The target is a KEOPS complex subunit from Candidatus Thermoplasmatota.

Target sequence: MRSAVIEIEFEERKDLDIIFRSVKPEVEKEIPKTKVSIEKIDNKMMILRIESKDTSSLRAACNSFLRWIETARSVKEVIEVEDN

Starting nanobody, numbered sequentially along the chain: QVQLVESGGGSVQAGGSLRLSCAASGNVSILLSMGWFRQGPGKEREGVASIKLSDGSTYYTDSVKGRFTISQDNAKNTIYLQMNSLKPEDTAMYFCAGGRIWDSGTVDEDDYMYWGRGTQVTVSS

Here is the predicted structure of the unmutated complex.
Amino acid sequence: MRSAVIEIEFEERKDLDIIFRSVKPEVEKEIPKTKVSIEKIDNKMMILRIESKDTSSLRAACNSFLRWIETARSVKEVIEVEDN
Amino acid sequence: QVQLVESGGGSVQAGGSLRLSCAASGNVSILLSMGWFRQGPGKEREGVASIKLSDGSTYYTDSVKGRFTISQDNAKNTIYLQMNSLKPEDTAMYFCAGGRIWDSGTVDEDDYMYWGRGTQVTVSS
């Protein structure tokens, strides 16, 4: 299992709300080999957590979600963590 | 698939208390959040309280703050809603919901993917 955390901090709540709403349907999809969850915190931060069985699936999922959030004002470092 | 089963509903006089339970089963490890919703007679369903399962963060709608408490028992995959100082306006079918989305500022039914069948709470004056 491989995982990534994408943290995005927004200066304006309006931008956060737009991106969060557009990403919700993708989080609700059942994606083979992949689990995704999303948090909206204090009208300021969005945290996307992605778990996949292998690196190829993780990369594909991350790229798909990053395309959806590309309009975000800042994108924090993506951290990949392997399950033990 | 996740199944949610509510229990603990019933009738109580105004000022009384009830504790609702919602047990999750199936692929419960996929859940990030759970929450309670309610639908009163002739009203739209509304969010009541939610909890982020990973760290216990909670949110309450204004009408229940100070009276209701959501909590979890992760060992039993169960959440609770302790309802104190009940009012006739709290009369509703109460639904448990679960999902993979957490919003610290609201309880929005569009964020929830799995739903229980509901348990009736009736508060008489």

All structures and binding effects described here are computed predictions, not laboratory measurements.

Round 1 introduces p.Ser104Trp and p.Asp110Arg into the binder's CDR3 loop. Ser104 hydrogen-bonds to the backbone of target Lys40 and Asp42 and rests against Ile41, while Asp110 only grazes target Glu28. The pair is a large predicted loss for binding. The variant has no reliable placement on the target, so neither the added bulk nor the charge reversal can be singled out. The starting design remains the parent sequence.

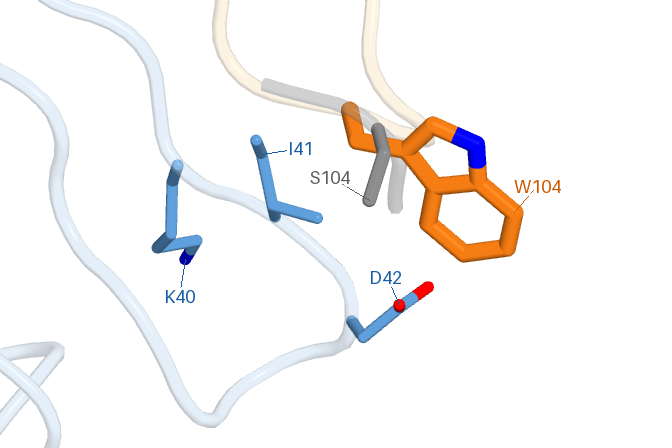
The p.Ser104Trp site, with the old side chain in gray, the new one in orange, and target Lys40, Ile41 and Asp42 in blue. Only one of the repeated predictions is pictured each time, with dashes for its possible hydrogen bonds; the text counts only contacts that most of the models share.

Round 2 combines p.Gly105Asn and p.Asp111Glu in CDR3. Gly105 has no stable contact, and Asp111 forms a salt bridge with target Lys24. With these replacements, the modelled binder holds the target more firmly, and both are carried forward. Asn105 lies against target Asp42 and Asn43 and hydrogen-bonds to their backbone. Glu111 meets target Phe20 and pairs with Lys40, although binder Asp108 loses its bridge to target Lys24. The new amide and the longer acid may each help anchor the loop, but their contributions are not separated.

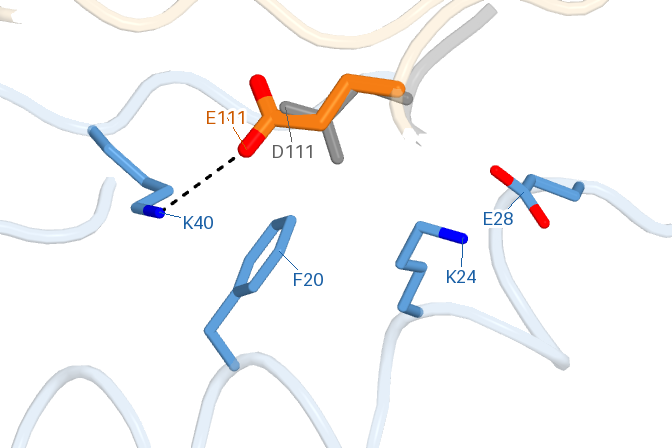
The p.Asp111Glu site with target Phe20, Lys24, Glu28 and Lys40.

Round 3 tests p.Lys52Leu in CDR2 and p.Arg100Ser in CDR3. Lys52 forms a salt bridge with target Glu39, and Arg100 touches target Ser37 and bonds to the backbone of Lys29 and Ile38. Given these replacements, the variant is expected to fall far short of the parent sequence in binding. No dependable complex emerges, possibly because leucine cannot pair with an acid and serine lacks arginine's reach.

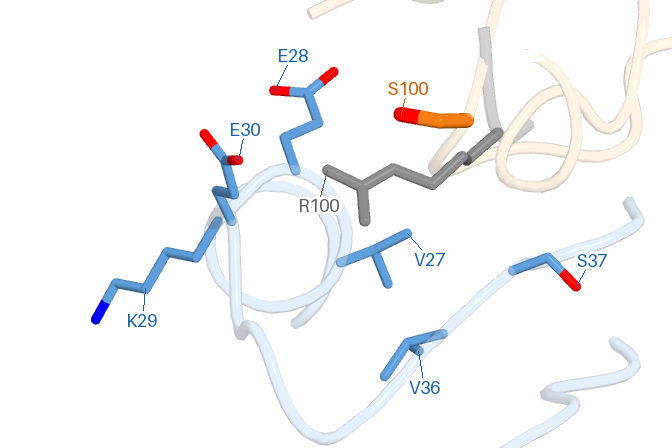
The p.Arg100Ser site, overlaid on the parent's pose, with target Val27, Lys29 and Ser37.

Round 4 makes p.Arg100Trp, p.Asp110Tyr and p.Glu111His. Arg100 spans target Lys29, Ser37 and Ile38, the Asp110 backbone bonds to target Lys24, and Glu111 engages target Phe20 and Lys40. Per the model, binding moves sharply downward relative to the parent sequence. The binder shifts, with Trp100 lying against target Val27, Glu30 and Ser37. Tyr110 only brushes the surface, and His111 touches target Phe20 and Lys24 without a salt bridge. The rings may displace the loop from its polar partners.

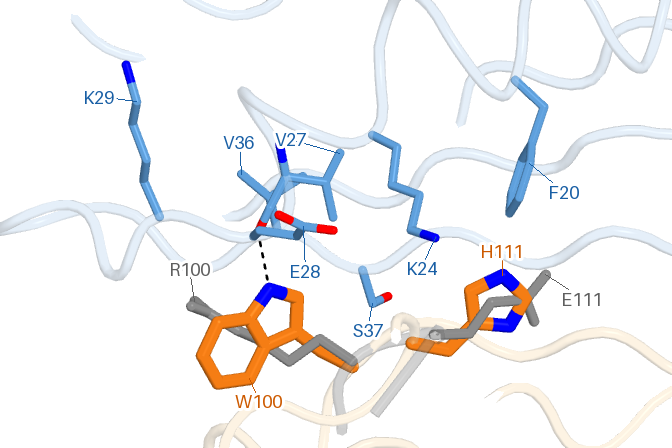
The p.Arg100Trp and p.Glu111His sites with target Phe20, Lys24, Val27 and Ser37.

Round 5 pairs p.Trp102Gly with p.Ser104Asn. Trp102 covers target Glu39 and makes backbone-to-backbone hydrogen bonds with Ile38 and Lys40, and binder Ser104 continues this pairing along the target strand. The combination is a large computed loss for binding, with no well-defined binding position. Glycine can form the same backbone bonds in principle, so lost ring packing and added flexibility are plausible causes, though Asn104 may contribute.

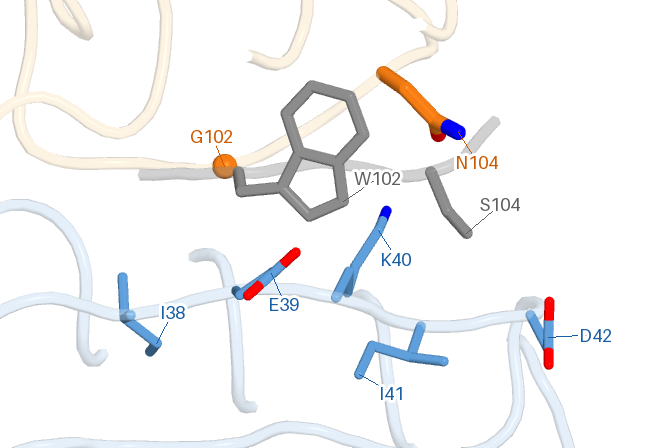
The p.Trp102Gly and p.Ser104Asn sites with target Ile38 through Asp42.

Round 6 applies p.Lys52Arg, p.Arg100Lys and p.Asp103Glu, each preserving charge. Lys52 and Asp103 form salt bridges with target Glu39 and Lys40, respectively, and Arg100 bonds to the backbone of target Lys29. With these replacements, the binder is predicted to hold the target less firmly. The bridges survive, but Lys100 leans on target Val27 without the Lys29 bond, and binder Asn105 loses much of its contact with target Asp42 and Asn43. Side-chain geometry therefore seems to matter alongside charge.

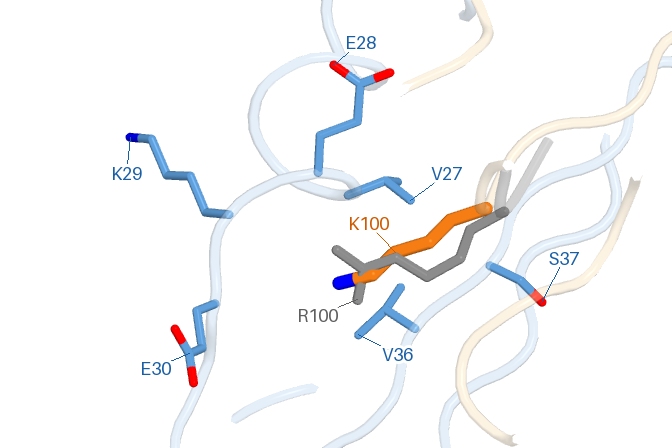
The p.Arg100Lys site with target Val27, Lys29 and Ser37.

Round 7 introduces p.Ile101Met and p.Asn105Thr. Ile101 sits against Phe20, Lys24 and Val27 on the target's helical surface, and Asn105 bonds to the target loop at Asp42 and Asn43. The variant is expected to fall short of the parent sequence in binding. Met101 exchanges target Val27 for Ile38, Thr105 touches target Asp42 without hydrogen bonding, and binder Glu111 loses its salt bridge. The missing polar contacts are a likely cause.

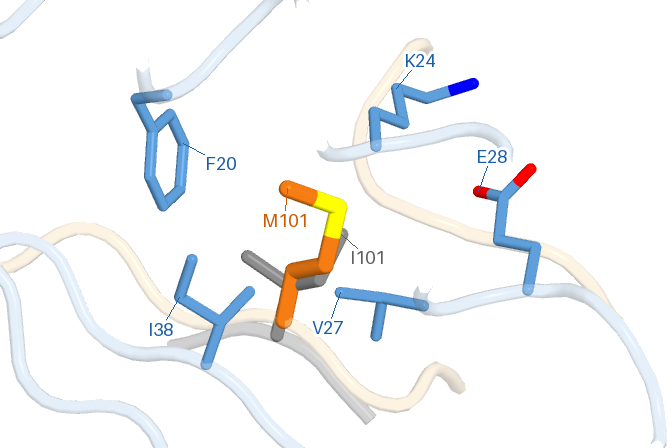
The p.Ile101Met site with target Phe20, Lys24, Val27 and Ile38.

Round 8 tests p.Ser33Ala in CDR1 and p.Val107Ala in CDR3, where neither original residue contacts the target consistently. Per the model, binding moves upward, and both replacements join the parent sequence. The alanines also lack stable contacts. Elsewhere, binder Asp103 gains a salt bridge with target Arg13, and binder Ile101 leaves target Lys24. An indirect effect on loop shape is possible, but direct contacts do not explain the gain.

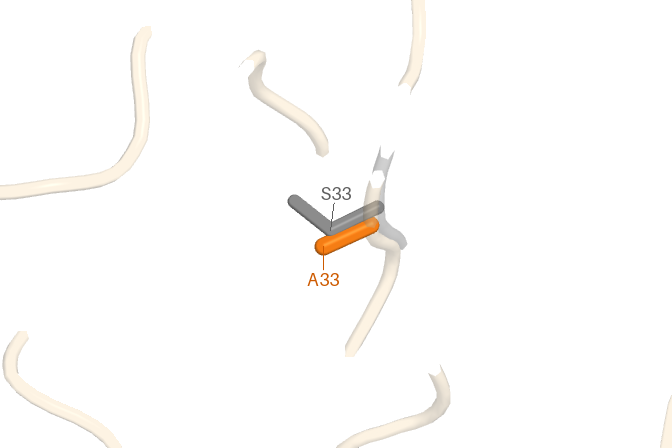
The p.Ser33Ala site, with no target residue near enough to be drawn.

Round 9 combines p.Ile101Gly and p.Glu111Leu. Ile101 rests on target Phe20 and Val27, while Glu111 touches target Phe20 and pairs with Lys40. In simulations of the complex, the variant binds much less favorably than the parent sequence. Gly101 merely skims target Ile38, and Leu111 keeps the Phe20 contact but cannot form a salt bridge. Removing a hydrophobic anchor together with a charge pair probably loosens the loop.

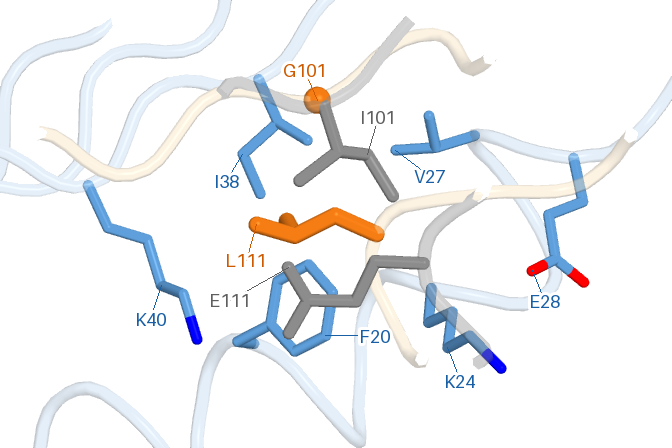
The p.Ile101Gly and p.Glu111Leu sites with target Phe20, Val27, Ile38 and Lys40.

Round 10 makes p.Asp103Glu and p.Ser104Val. Asp103 bridges to target Arg13 and Lys40, and Ser104 runs along target Lys40, Ile41 and Asp42. The pair is a large predicted loss for binding, and the binder cannot be placed with confidence. A longer acid beside a branched, nonpolar residue may disturb the strand pairing, though there are no contacts to confirm this.

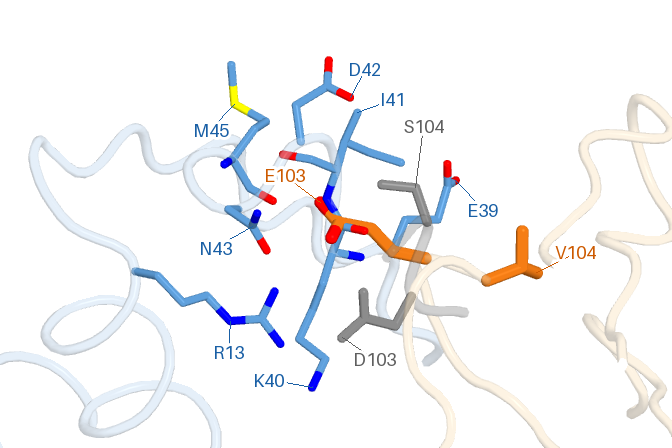
The p.Asp103Glu and p.Ser104Val sites, overlaid on the parent's pose, with target Arg13, Lys40, Ile41 and Asp42.

Round 11 applies p.Ile30Val in CDR1 and p.Ser104Asp. Ile30 grazes target Lys35, and Ser104 bonds to the backbone of target Lys40 and Asp42. With these replacements, the modelled binder holds the target less firmly. Val30 settles against target Lys35, and Asp104 keeps serine's contacts but brings a negative charge near target Asp42. Binder Asp103 loses its bridge to target Arg13, and binder Asn105 loses part of its hold. Crowding of acids may be responsible in this setting.

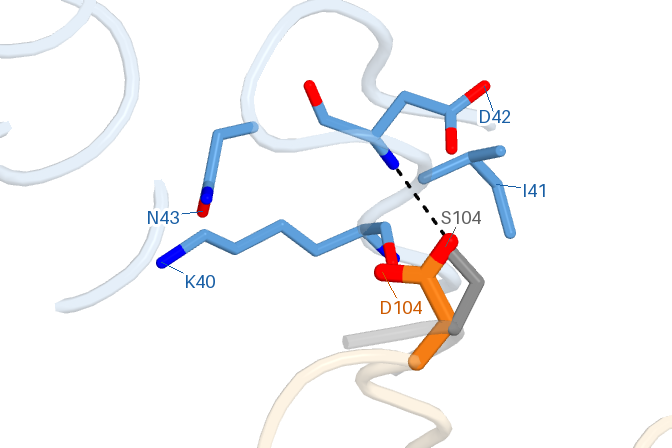
The p.Ser104Asp site with target Lys40 through Asn43.

Round 12 pairs p.Glu111Lys with p.Met113Arg. Glu111 engages target Phe20 and Lys40, and Met113 lies against target Glu28. Given these replacements, the variant is expected to bind far more weakly than the parent sequence. Lys111 retains only the Phe20 contact, Arg113 bonds to the backbone of target Glu28, and binder Asp103 again parts from target Arg13. The charge reversal at binder position 111 plausibly costs more than the new bond returns.

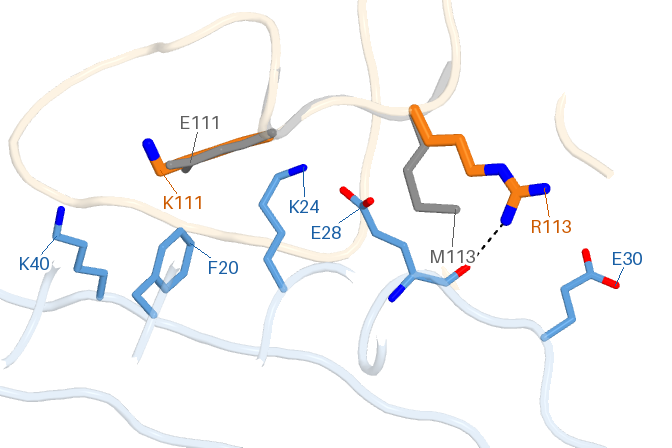
The p.Glu111Lys and p.Met113Arg sites with target Phe20, Lys24, Glu28 and Lys40.

Round 13 tests p.Ser104Trp and p.Glu111Tyr. Both original residues contact target Lys40, serine through its backbone and glutamate through its charge. Per the model, binding moves steeply downward. Trp104 preserves the backbone pairing but loses the bond to target Asp42. Tyr111 stays on target Phe20 and offers Lys40 a hydrogen bond in place of the salt bridge. The rings can be accommodated, but they appear to be poor substitutes for these polar interactions.

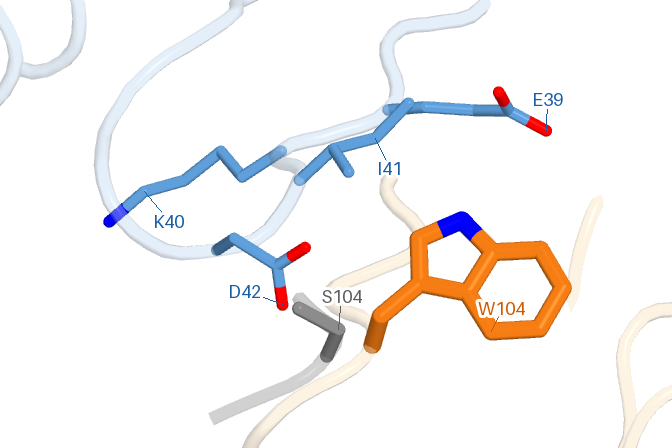
The p.Ser104Trp site with target Glu39 through Asp42.

Round 14 restores two starting residues through p.Asn105Gly and p.Ala107Val. Asn105 bonds to target Asp42 and Asn43, whereas Ala107 has no lasting contact. In simulations, the variant binds much less favorably than the parent sequence. Neither restored residue engages the target steadily, and binder Asp103, Asp110 and Glu111 lose contacts with target Arg13, Lys24 and Phe20, respectively. This suggests that one or both positions help organize the wider loop.

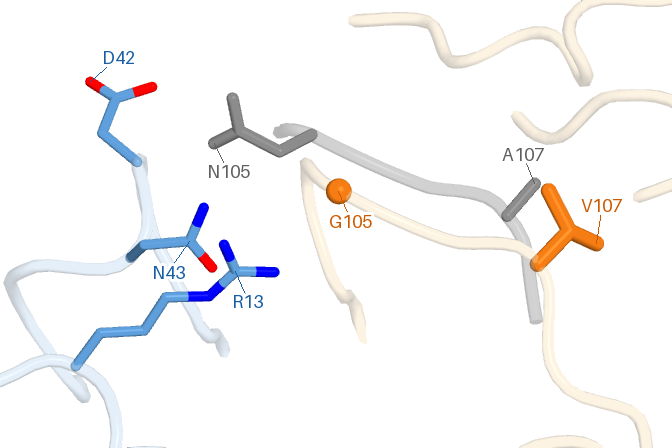
The p.Asn105Gly and p.Ala107Val sites with target Arg13, Asp42 and Asn43.

Round 15 introduces p.Arg100Glu and p.Asp103Glu. Arg100 hydrogen-bonds to the backbone of target Val27 and Lys29, and Asp103 pairs with target Arg13 and Lys40. The combination is a large computed loss for binding and yields no trustworthy arrangement of the complex. Glu100 may be unsuitable because its charged side chain cannot donate hydrogen bonds and would lie near target Glu28 and Glu30, although its effect is not isolated.

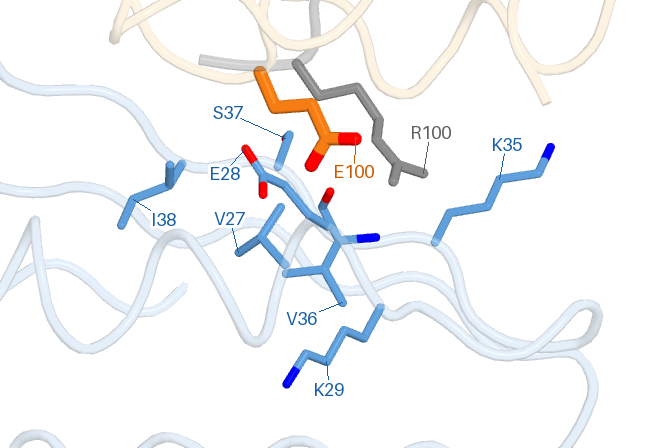
The p.Arg100Glu site with target Val27, Glu28, Lys29 and Ser37.

Round 16 combines p.Leu32Trp in CDR1 with p.Lys52Ala and p.Asp103Gly. Leu32 lightly touches target Ser37 through Glu39, Lys52 bridges to target Glu39, and Asp103 bridges to target Arg13 and Lys40. With these replacements, the binder is predicted to hold the target far less firmly, and its position becomes uncertain. Removal of the salt bridges is a plausible cause, as is added bulk beside the target strand.

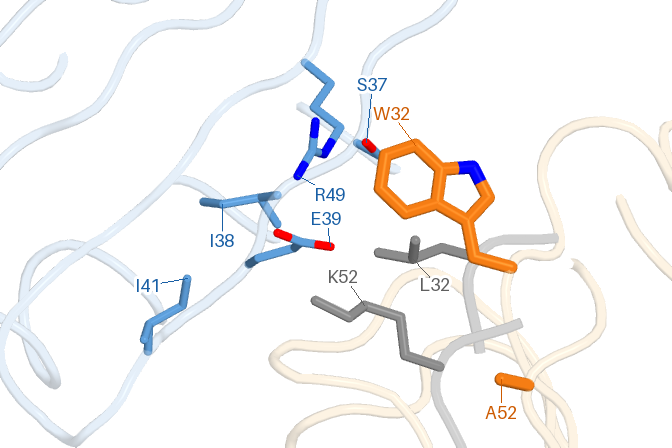
The p.Leu32Trp and p.Lys52Ala sites with target Ser37, Ile38 and Glu39.

Round 17 makes p.Arg100Ile, p.Ser104Asp and p.Asn105Thr. The original residues bond to the target backbone, Arg100 at Val27, Lys29 and Ile38, Ser104 at Lys40 and Asp42, and Asn105 at Asp42 and Asn43. The variant is expected to fall short of the parent sequence in binding. Ile100 contacts target Val27, Glu28 and Ser37 but bonds only to Ile38. Thr105 touches the target loop without hydrogen bonds, and Asp104 sits near the like charge of target Asp42. Packing apparently does not make up for the lost bonds.

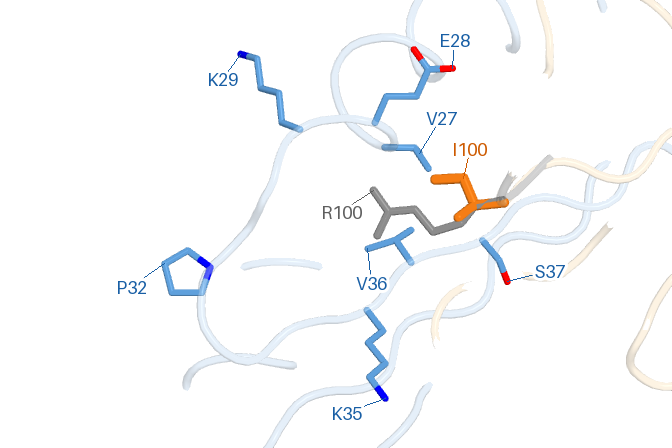
The p.Arg100Ile site with target Val27, Glu28, Lys29 and Ser37.

Round 18 applies p.Arg100Lys, p.Asp103Asn and p.Ser104Asp. Arg100 bonds to the backbone of target Val27, Lys29 and Ile38, Asp103 pairs with target Arg13 and Lys40, and Ser104 follows target Lys40 through Asp42. Per the model, binding moves upward relative to the parent sequence, and all three replacements are kept. Lys100 preserves arginine's hydrogen bonds, Asn103 rests on target Lys40 without salt bridges, and Asp104 retains serine's contacts despite the nearby charge of target Asp42. Binder Asn105 loses its bond to that residue. A neutral Asn103 may make Asp104 easier to accommodate than in rounds 11 and 17, but the contacts do not clearly explain the gain.

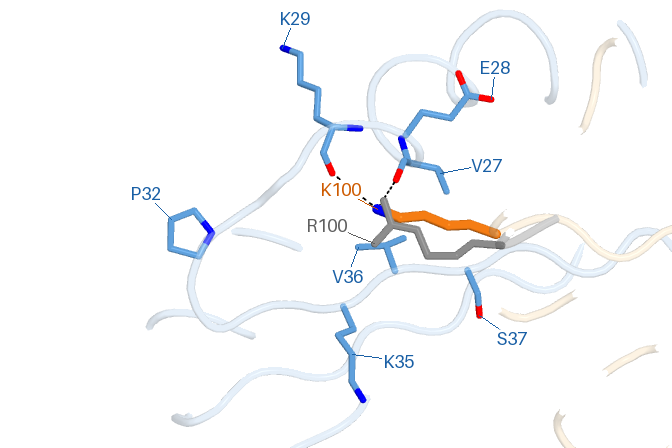
The p.Arg100Lys site with target Val27, Glu28, Lys29 and Ser37.

The round 18 variant is the best overall and is predicted to bind far better than the starting design, through a confidently modelled interface. It carries p.Ser33Ala, p.Arg100Lys, p.Asp103Asn, p.Ser104Asp, p.Gly105Asn, p.Val107Ala and p.Asp111Glu.

Final sequence: QVQLVESGGGSVQAGGSLRLSCAASGNVSILLAMGWFRQGPGKEREGVASIKLSDGSTYYTDSVKGRFTISQDNAKNTIYLQMNSLKPEDTAMYFCAGGKIWNDNTADEDEYMYWGRGTQVTVSS

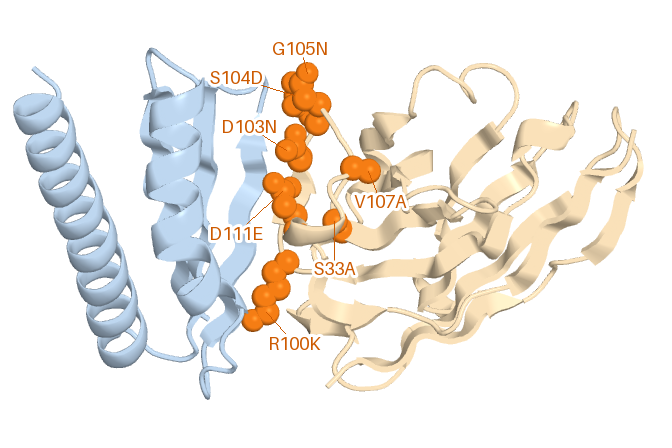
The whole final complex, with the target in pale blue, the binder in pale orange, and side chains that differ from the start as orange spheres.

The predictions favor a binder whose CDR3 backbone, at positions 100, 102 and 104, pairs with the target strand at Ile38 and Lys40. Because every round changes several residues, individual side-chain preferences remain inferences. Binder position 100 suits a long, positive hydrogen-bond donor, lysine or arginine, that reaches the backbone of target Val27 and Lys29. Binder Ile101 supplies hydrophobic contact with target Phe20, while binder Trp102 and Lys52 meet target Glu39 with a ring and an opposite charge. Glutamate is favored at binder position 111, where it reaches both target Phe20 and Lys40, as is asparagine at 105, facing the target loop around Asn43. Alanines at binder positions 33 and 107 appear to help indirectly as a pair.

Binder positions 103 and 104 fare best with compact polar residues of which only one is acidic, either Asp103 with Ser104 or, alongside Lys100, Asn103 with Asp104. The predictions disfavor combinations that put glycine at binder positions 101, 102, 103 or 105, place tryptophan or valine at 104, lengthen 103 to glutamate, or remove the charge at 52, 100 or 111.